The target was a Csu type fimbrial protein from Rheinheimera.

Target sequence: MLKITHTFPTLFLGAAALAALILSPPTRGATVTTTFNVGANVVDDCQVSATNIDFGDYRAVTAAELDANSTVAVRCTLATAYEIGLDQGLGGSSVTDRKMLQGANELSYQLFRDPGRTQNWGNTLTSDTVAGTGTGVSQNFQVYGRIPPNQNVATGTYSDTITVTVTF

Starting minibinder sequence: SLEISKKLIKELMQAIKDEMQKLLPEEEVAKIMNGIVKIYDKYIEKEPEKVVEGIIEYLKKYPEIYELMKDEMFEVLELVKNN

This is the structural model for those sequences.
């Protein structure tokens, strides 16, 4: 019935306007906001690990010096200055008098910070430690070990324990 | 001040490390960062602008990293020179 439709153009215009409102995204009302701060301090930090030294067989009567290496791995935060120290161990009396032990038997050995084995690796800051600067990733340092020749000691398994200290 | 220069240079070195970690094996990142911190140690206390100049020159051996970072490196150089 088309006579109903004359109101239809007005209703259709109104329905189109209403349909546009229905299809439109909801209008947003007023909003209020606030903020809070979040903070943290990132501080200098270091990690350290080390591998063992195994000298293998030392020939007490005929031995020349016997050399072996291990690795100290350090990871410090970027640009963090640090020093790596090695203590005297359990058997020795000083960082220049280290001894592996088998009961009461003593086998002298040395730890150096250089490949030529001329610079003792000790535990005195600014003196006989190894200095470095953190990269944010792992940094490897060789421990250069030596058993000096001409030590006529009892046979058996000799050992010692070294504490590695990173100061930063 | 030297404190501001140290902060800017550390942030640059961190950005370089972060970009290299996306592109390179860990061993190569460590090698390059070892070189960068040696330059830092040599100059940071007295000639901080030479740290940035040294890093720029050093990274020319690594063209992909140089091209990626050159704009930031030169920006930090100017900030450090003017500090």
């Amino acid at each position: 019935m088309l006579k109903i439709t004359h109101t239809f153009p007005t209703l259709f215009l109104g329905a189109a306007a209403l349909a546009a409102l229905i299809l439109s995204p909801p209008t947003r009302g007023a909003t209020v906001t606030t903020t809070f701060n979040v903070g943290a301090n990132v501080v200098d930090d270091c990690q350290v690990s080390a591998t063992n030294i195994d000298f293998g067989d030392y020939r007490a009567v005929t031995a020349a010096e016997l050399d072996a290496n291990s690795t100290v791995a350090v990871r410090c935060t970027l640009a963090t200055a640090y020093e790596i120290g090695l203590d005297q161990g359990l058997g020795g009396s000083s960082v220049t008098d280290r001894k592996m032990l088998q009961g009461a038997n003593e086998l002298s050995y040395q730890l150096f910070r250089d490949p030529g084995r001329t610079q003792n690796w000790g535990n005195t800051l600014t003196s006989d430690t190894v200095a470095g600067t953190g990269t944010g990733v792992s940094q490897n340092f060789q421990v250069y070990g030596r058993i000096p020749p001409n030590q006529n000691v009892a046979t058996g398994t000799y050992s010692d324990t070294i504490t590695v200290t990173v100061t930063f | 001040s030297l404190e501001i220069s140290k902060k800017l240079i550390k942030e640059l070195m961190q950005a370089i490390k972060d970009e290299m970690q996306k592109l390179l094996p860990e061993e190569e990142v460590a090698k390059i960062m070892n070189g960068i911190v040696k330059i830092y140690d040599k100059y940071i206390e007295k000639e901080p602008e030479k740290v940035v100049e040294g890093i720029i020159e050093y990274l020319k051996k690594y063209p992909e990293i140089y091209e990626l970072m050159k704009d930031e490196m030169f920006e930090v150089l100017e900030l450090v020179k003017n500090n």

All structures were computed rather than measured, and every change in binding reflects how a predictive model rated that variant's interface.

Step 1 combined K17A, N34R and V37Y, and the variant scored far below the starting design, which was the first baseline. Originally, binder K17 on helix 1 lay against target G136, while on helix 2 N34 hydrogen-bonded to target Q139 and V37 rested on target T133 and T135. The variant had no reliable placement on the target. Tyrosine may have crowded the threonines, but the other edits could also have disrupted contacts.

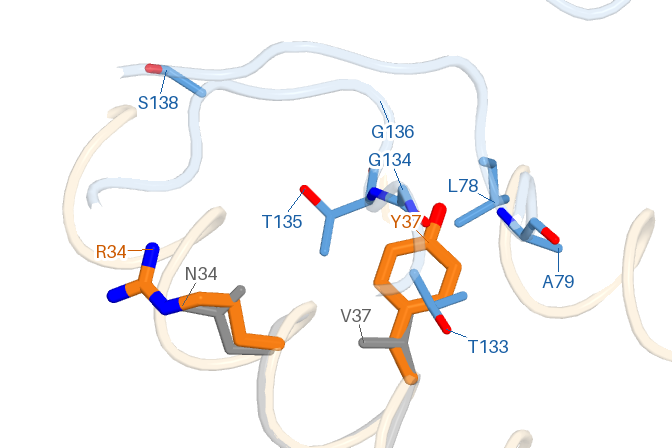
N34R and V37Y overlaid on the earlier pose near target T133 to G136, with old side chains gray, new ones orange and target residues blue. Here and below, any dashes link polar atoms that lie close in one sampled model; the text goes by what most predictions agree on, which may be fewer bonds.

In step 2, Y40Q with D41N gave a much poorer predicted binder, with no dependable pose. On helix 2, Y40 had covered target A79, and D41 had packed against and hydrogen-bonded to target T133. Glutamine offers less nonpolar surface than tyrosine, and asparagine lacks the charge that makes aspartate a strong acceptor for a hydroxyl. Either loss could have mattered.

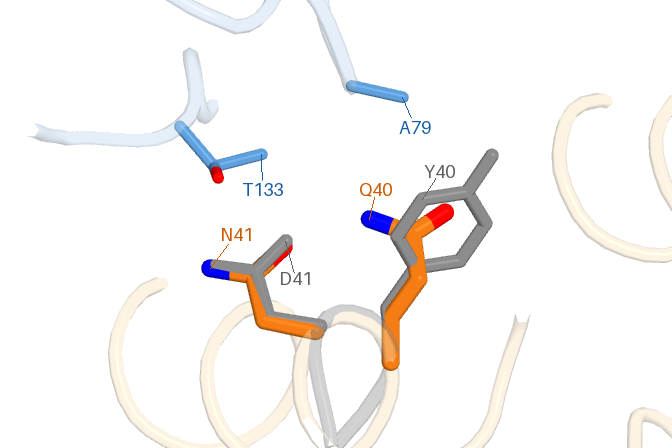
Y40Q and D41N overlaid on the earlier pose beside target A79 and T133.

Step 3 paired K17L with Y40M and scored level with the baseline, which was retained. Leucine only grazed the target loop from T135 to V137, where lysine had packed on G136. Methionine preserved the contact with target A79, suggesting that an aromatic ring was not essential at binder position 40.

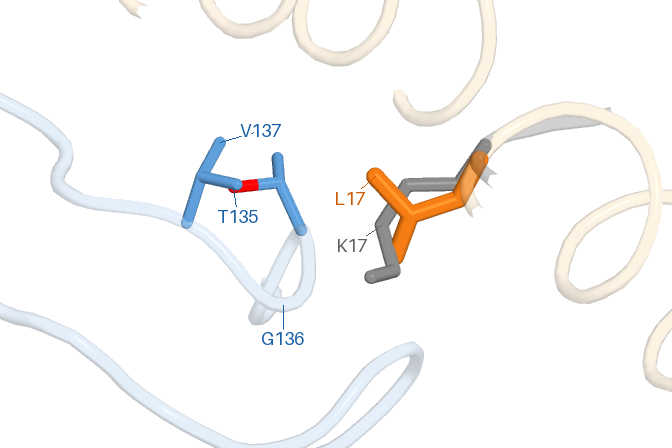
K17L beside target T135, G136 and V137.

Step 4 joined K17L to G35E, and this variant outperformed the baseline in silico and replaced it. L17 again brushed target T135 to V137, position 35 made no lasting target contact before or after, and binder N34 lost its hydrogen bond to target Q139. These contacts did not explain the gain. Glutamate favors helices more than glycine does and may have steadied helix 2, although neither edit was tested alone.

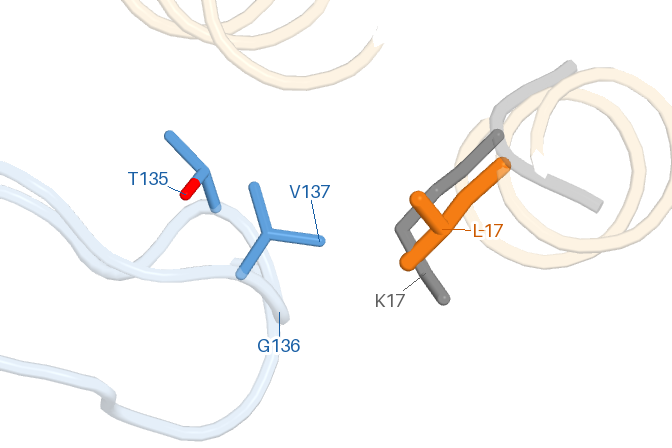
K17L next to the target loop residues T135 to V137.

K10R, Q14M and V37F, made in step 5, were computed to be highly unfavorable. On helix 1, K10 had lightly touched target L78 and Q14 had packed against it, while V37 had sat on target T133 and T135. No convincing complex was predicted. A phenyl ring may have been too large for the valine's place, though the edits beside L78 could have contributed.

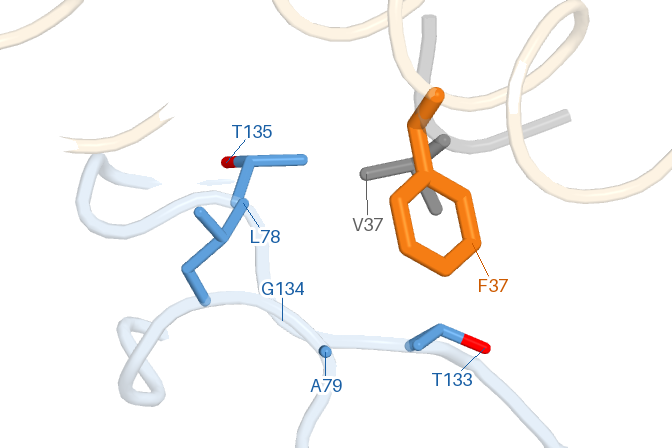
V37F among target L78, A79 and T133 to T135.

The step 6 variant, carrying Q14L, L17A and D41E, was expected to be a far weaker binder and could not be placed with confidence. The edits changed the binder's contact with target L78, shortened the side chain near G136 and lengthened the one bonded to T133. Glutamate kept the charge, but its extra methylene may have carried the carboxylate out of hydrogen-bonding position.

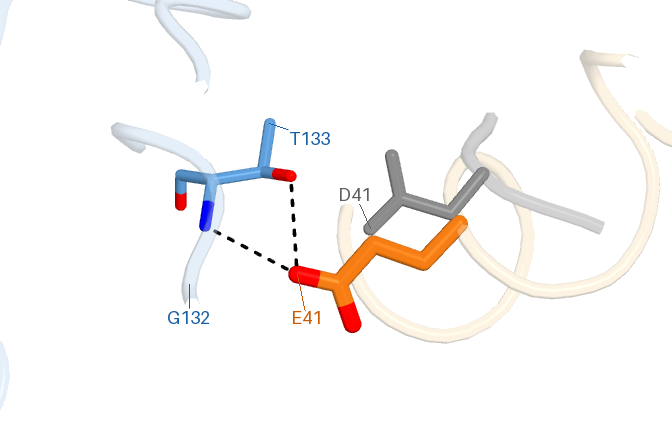
D41E beside target G132 and T133.

Step 7 introduced Y40V and D41W, which underperformed severely in silico and left the pose uncertain. Valine may have been too short to reach target A79 as tyrosine and methionine had. Tryptophan at position 41 put a bulky ring in place of the carboxylate that had accepted a hydrogen bond from target T133.

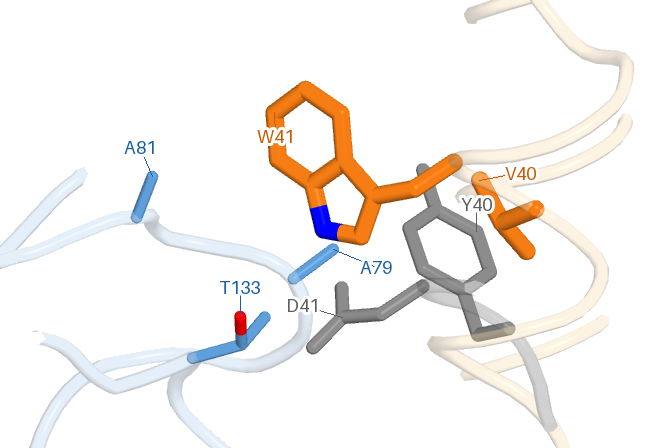
Y40V and D41W near target A79, A81 and T133.

With M13S, L17R and N34Y, step 8 scored far below the baseline. Binder M13 had packed on target L78 from helix 1, whereas L17 had only skimmed T135 to V137, and N34 had skimmed T135 and Q139. The variant had no credible pose. Trading methionine for a small polar serine plausibly cost hydrophobic packing, but the two enlarged side chains might also have interfered.

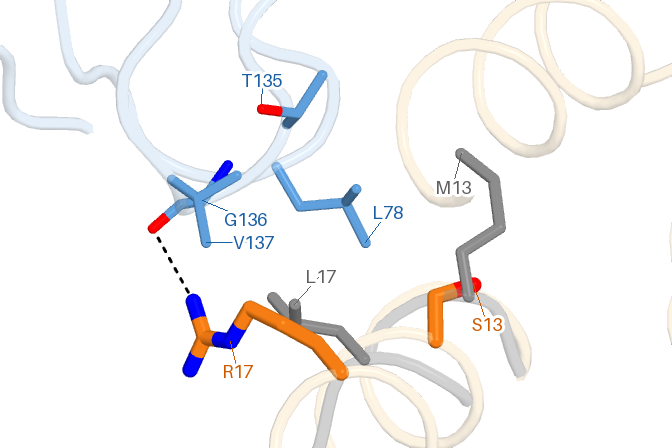
M13S and L17R with target L78 and T135 to V137.

In step 9, Q14M and V37S produced a much poorer predicted binder whose placement was unresolved. Q14 had lain on target L78, and V37 on T133 and T135. Serine lacks the methyl groups with which valine can meet the nonpolar parts of threonines, so that patch may have been left poorly packed. The effect of Q14M could not be separated out.

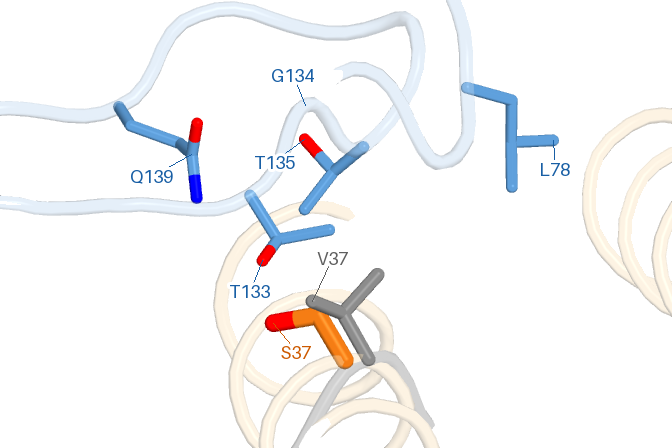
V37S facing target T133 to T135, with L78 and Q139 nearby.

Step 10 comprised L17M, A30E and V37L, a set computed to be strongly unfavorable, again without a trustworthy pose. L17 and A30, the latter on helix 2, had made only glancing contacts around target V137. V37 had been more closely engaged, and leucine is longer and branches farther from the backbone. If this edit was responsible, shape mattered there as well as hydrophobicity.

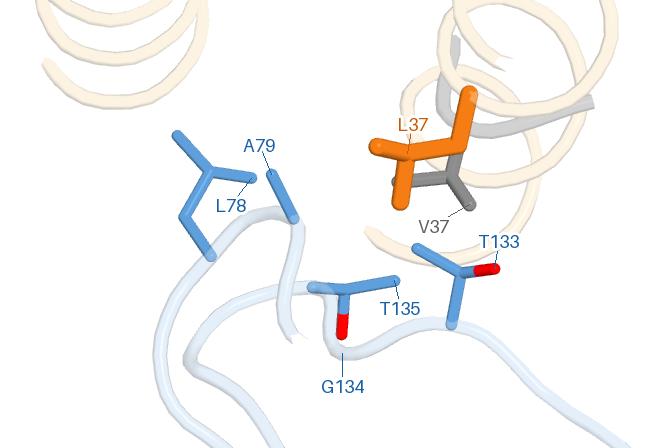
V37L near target L78, A79 and T133 to T135.

Q14D, Q21A and V37A followed in step 11 and scored well below the baseline, a large drop. No reliable interface was modelled. Aspartate brought a charge to the contact with hydrophobic target L78, and the alanines trimmed a faint contact with V137 and the packing on T133 and T135. Alanine at position 37 may have left a gap.

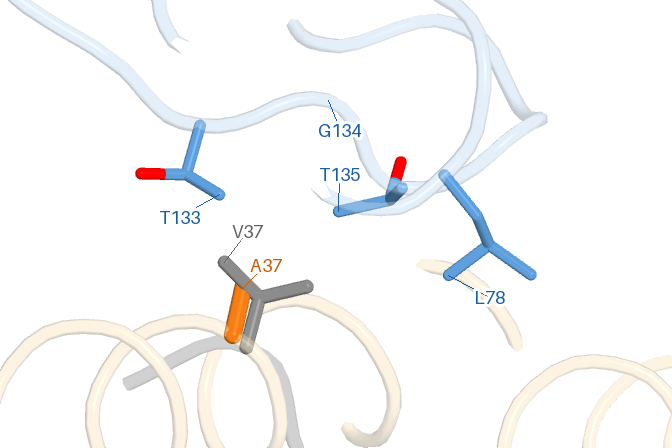
V37A opposite target L78 and T133 to T135.

After K22E, V29A and E45D in step 12, the design was expected to be a weaker binder and was not kept. Binder V29 on helix 2 had just reached target V137, and alanine lost that contact. Position 22 on helix 1 and position 45 in a loop had no persistent target contacts in either form. So small a change at the interface explained the decline only tentatively.

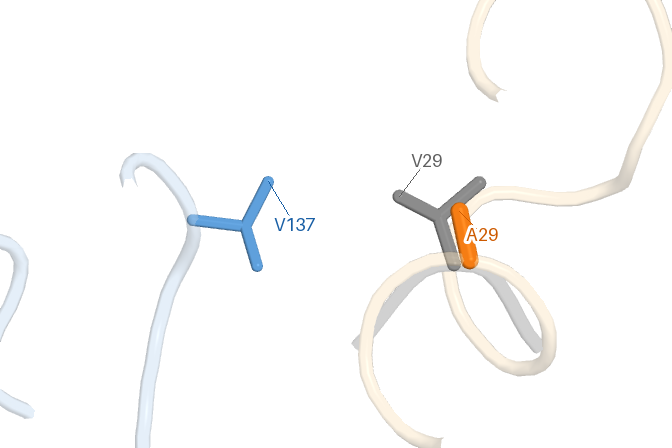
V29A beside target V137.

Step 13 brought together D18N, Y40W and E64Q, which scored above the baseline and were all carried forward. Tryptophan packed on target A79 as tyrosine had, and its broader ring may have covered the alanine more fully. Positions 18 on helix 1 and 64 on helix 4 each lost a negative charge but stayed clear of the target. Y40W was the only edit in steady contact, yet it could not be credited alone.

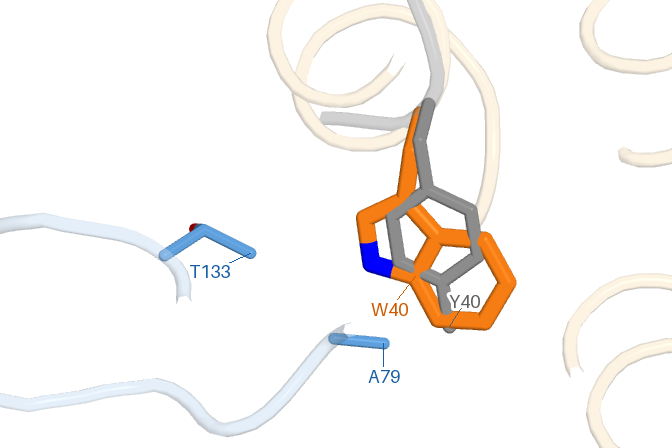
Y40W with target A79 and T133.

In step 14, K10R, M13E and L17M underperformed the new baseline by a wide margin in silico. In that baseline, binder K10 packed on target A79, M13 on L78 and L17 on G136, but the variant had no dependable pose. Glutamate at position 13 would have set a charge against leucine. Like the earlier serine, it was a plausible but unisolated cause.

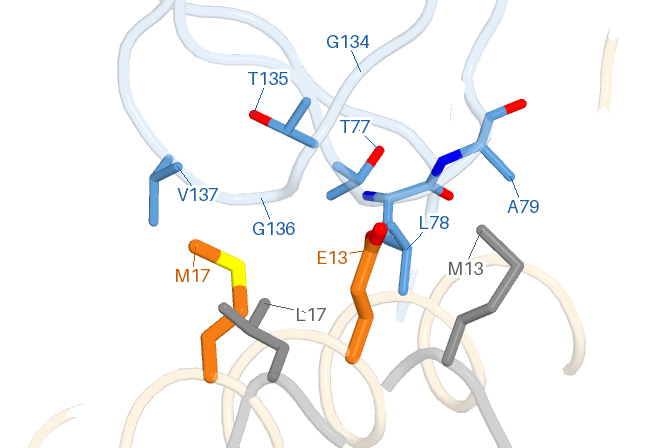
M13E and L17M overlaid on the earlier pose near target T77 to A79 and G134 to V137.

M20L and E28K, in step 15, were computed to be roughly neutral, and the baseline stood. Neither position 20 on helix 1 nor position 28 on helix 2 held a steady target contact before or after. That probably explained why even a charge reversal made little difference.

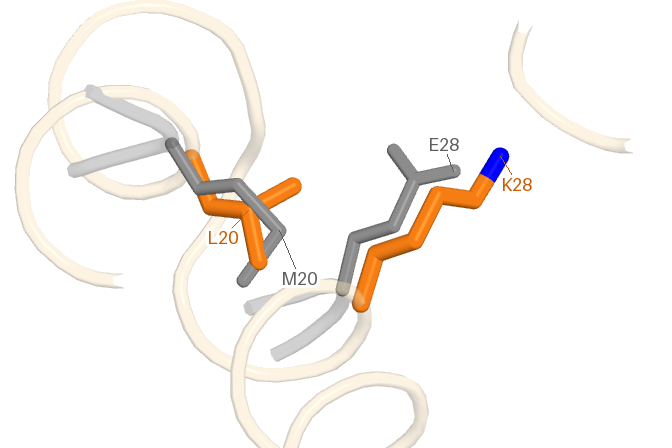
M20L and E28K, with no target residue close enough to be drawn.

Step 16 combined M33Q and V37N, yielding a far poorer predicted binder with no well-defined placement. From adjacent turns of helix 2, M33 had packed on target T135, and V37 on both T133 and T135. Two polar amides probably served this patch less well than the nonpolar side chains they replaced.

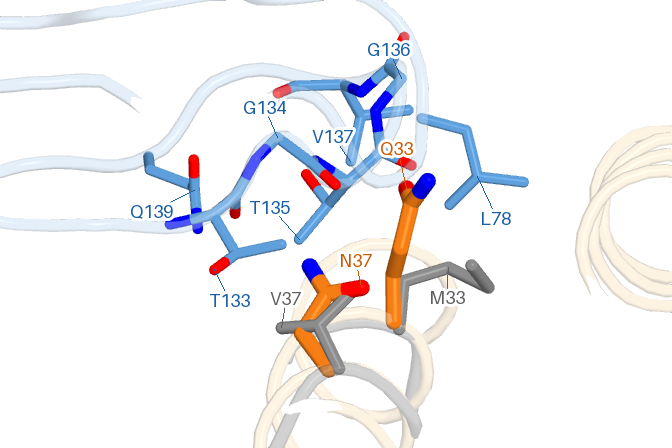
M33Q and V37N overlaid on the earlier pose near target L78, T133 to V137 and Q139.

In step 17, V37T with D41K scored far below the baseline and was discarded. Threonine, which is close to valine in shape, still packed on target T133 and T135. Lysine, however, lost the aspartate's hydrogen bond and made only marginal contact with T133. This pointed toward D41K, although the added polarity at position 37 may also have been costly.

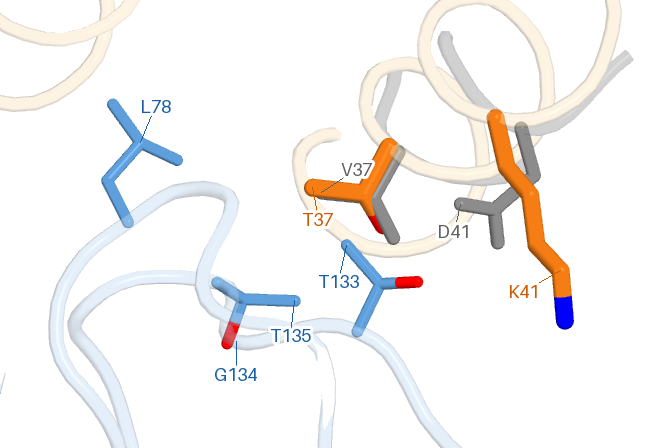
V37T and D41K beside target L78 and T133 to T135.

The best design was the step 13 variant, carrying K17L, D18N, G35E, Y40W and E64Q. It was expected to be a much stronger binder than the starting design, and its interface was predicted with confidence.

Final sequence: SLEISKKLIKELMQAILNEMQKLLPEEEVAKIMNEIVKIWDKYIEKEPEKVVEGIIEYLKKYPQIYELMKDEMFEVLELVKNN

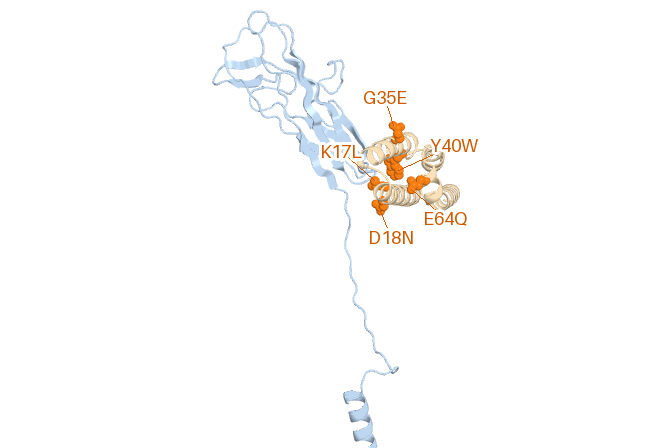
The final complex, with the target pale blue, the binder pale orange and side chains that differ from the start as orange spheres.

The predictions favored a binder that covered target L78, A79 and T133 to G136 mainly by packing, with a hydrogen bond to T133. On helix 2, they favored methionine at position 33 against T135, compact nonpolar valine at 37 against both threonines, and aspartate at 41 as the hydrogen-bond partner. Position 40 suited a long or broad hydrophobic side chain over A79, with tryptophan in the best design. On helix 1, they favored K10 against A79, M13 and Q14 against L78, and leucine or lysine at 17 beside G136. The hydrogen bond to target Q139 appeared dispensable.

The changes to avoid, by these predictions, were larger, smaller or more polar residues at binder position 37, replacement of D41, polar residues at 13 or 33, replacement of Q14, and glutamine or valine at 40. Because every variant carried more than one edit, these preferences remained inferences, best supported at positions 37 and 41, where varied substitutions consistently accompanied large predicted losses.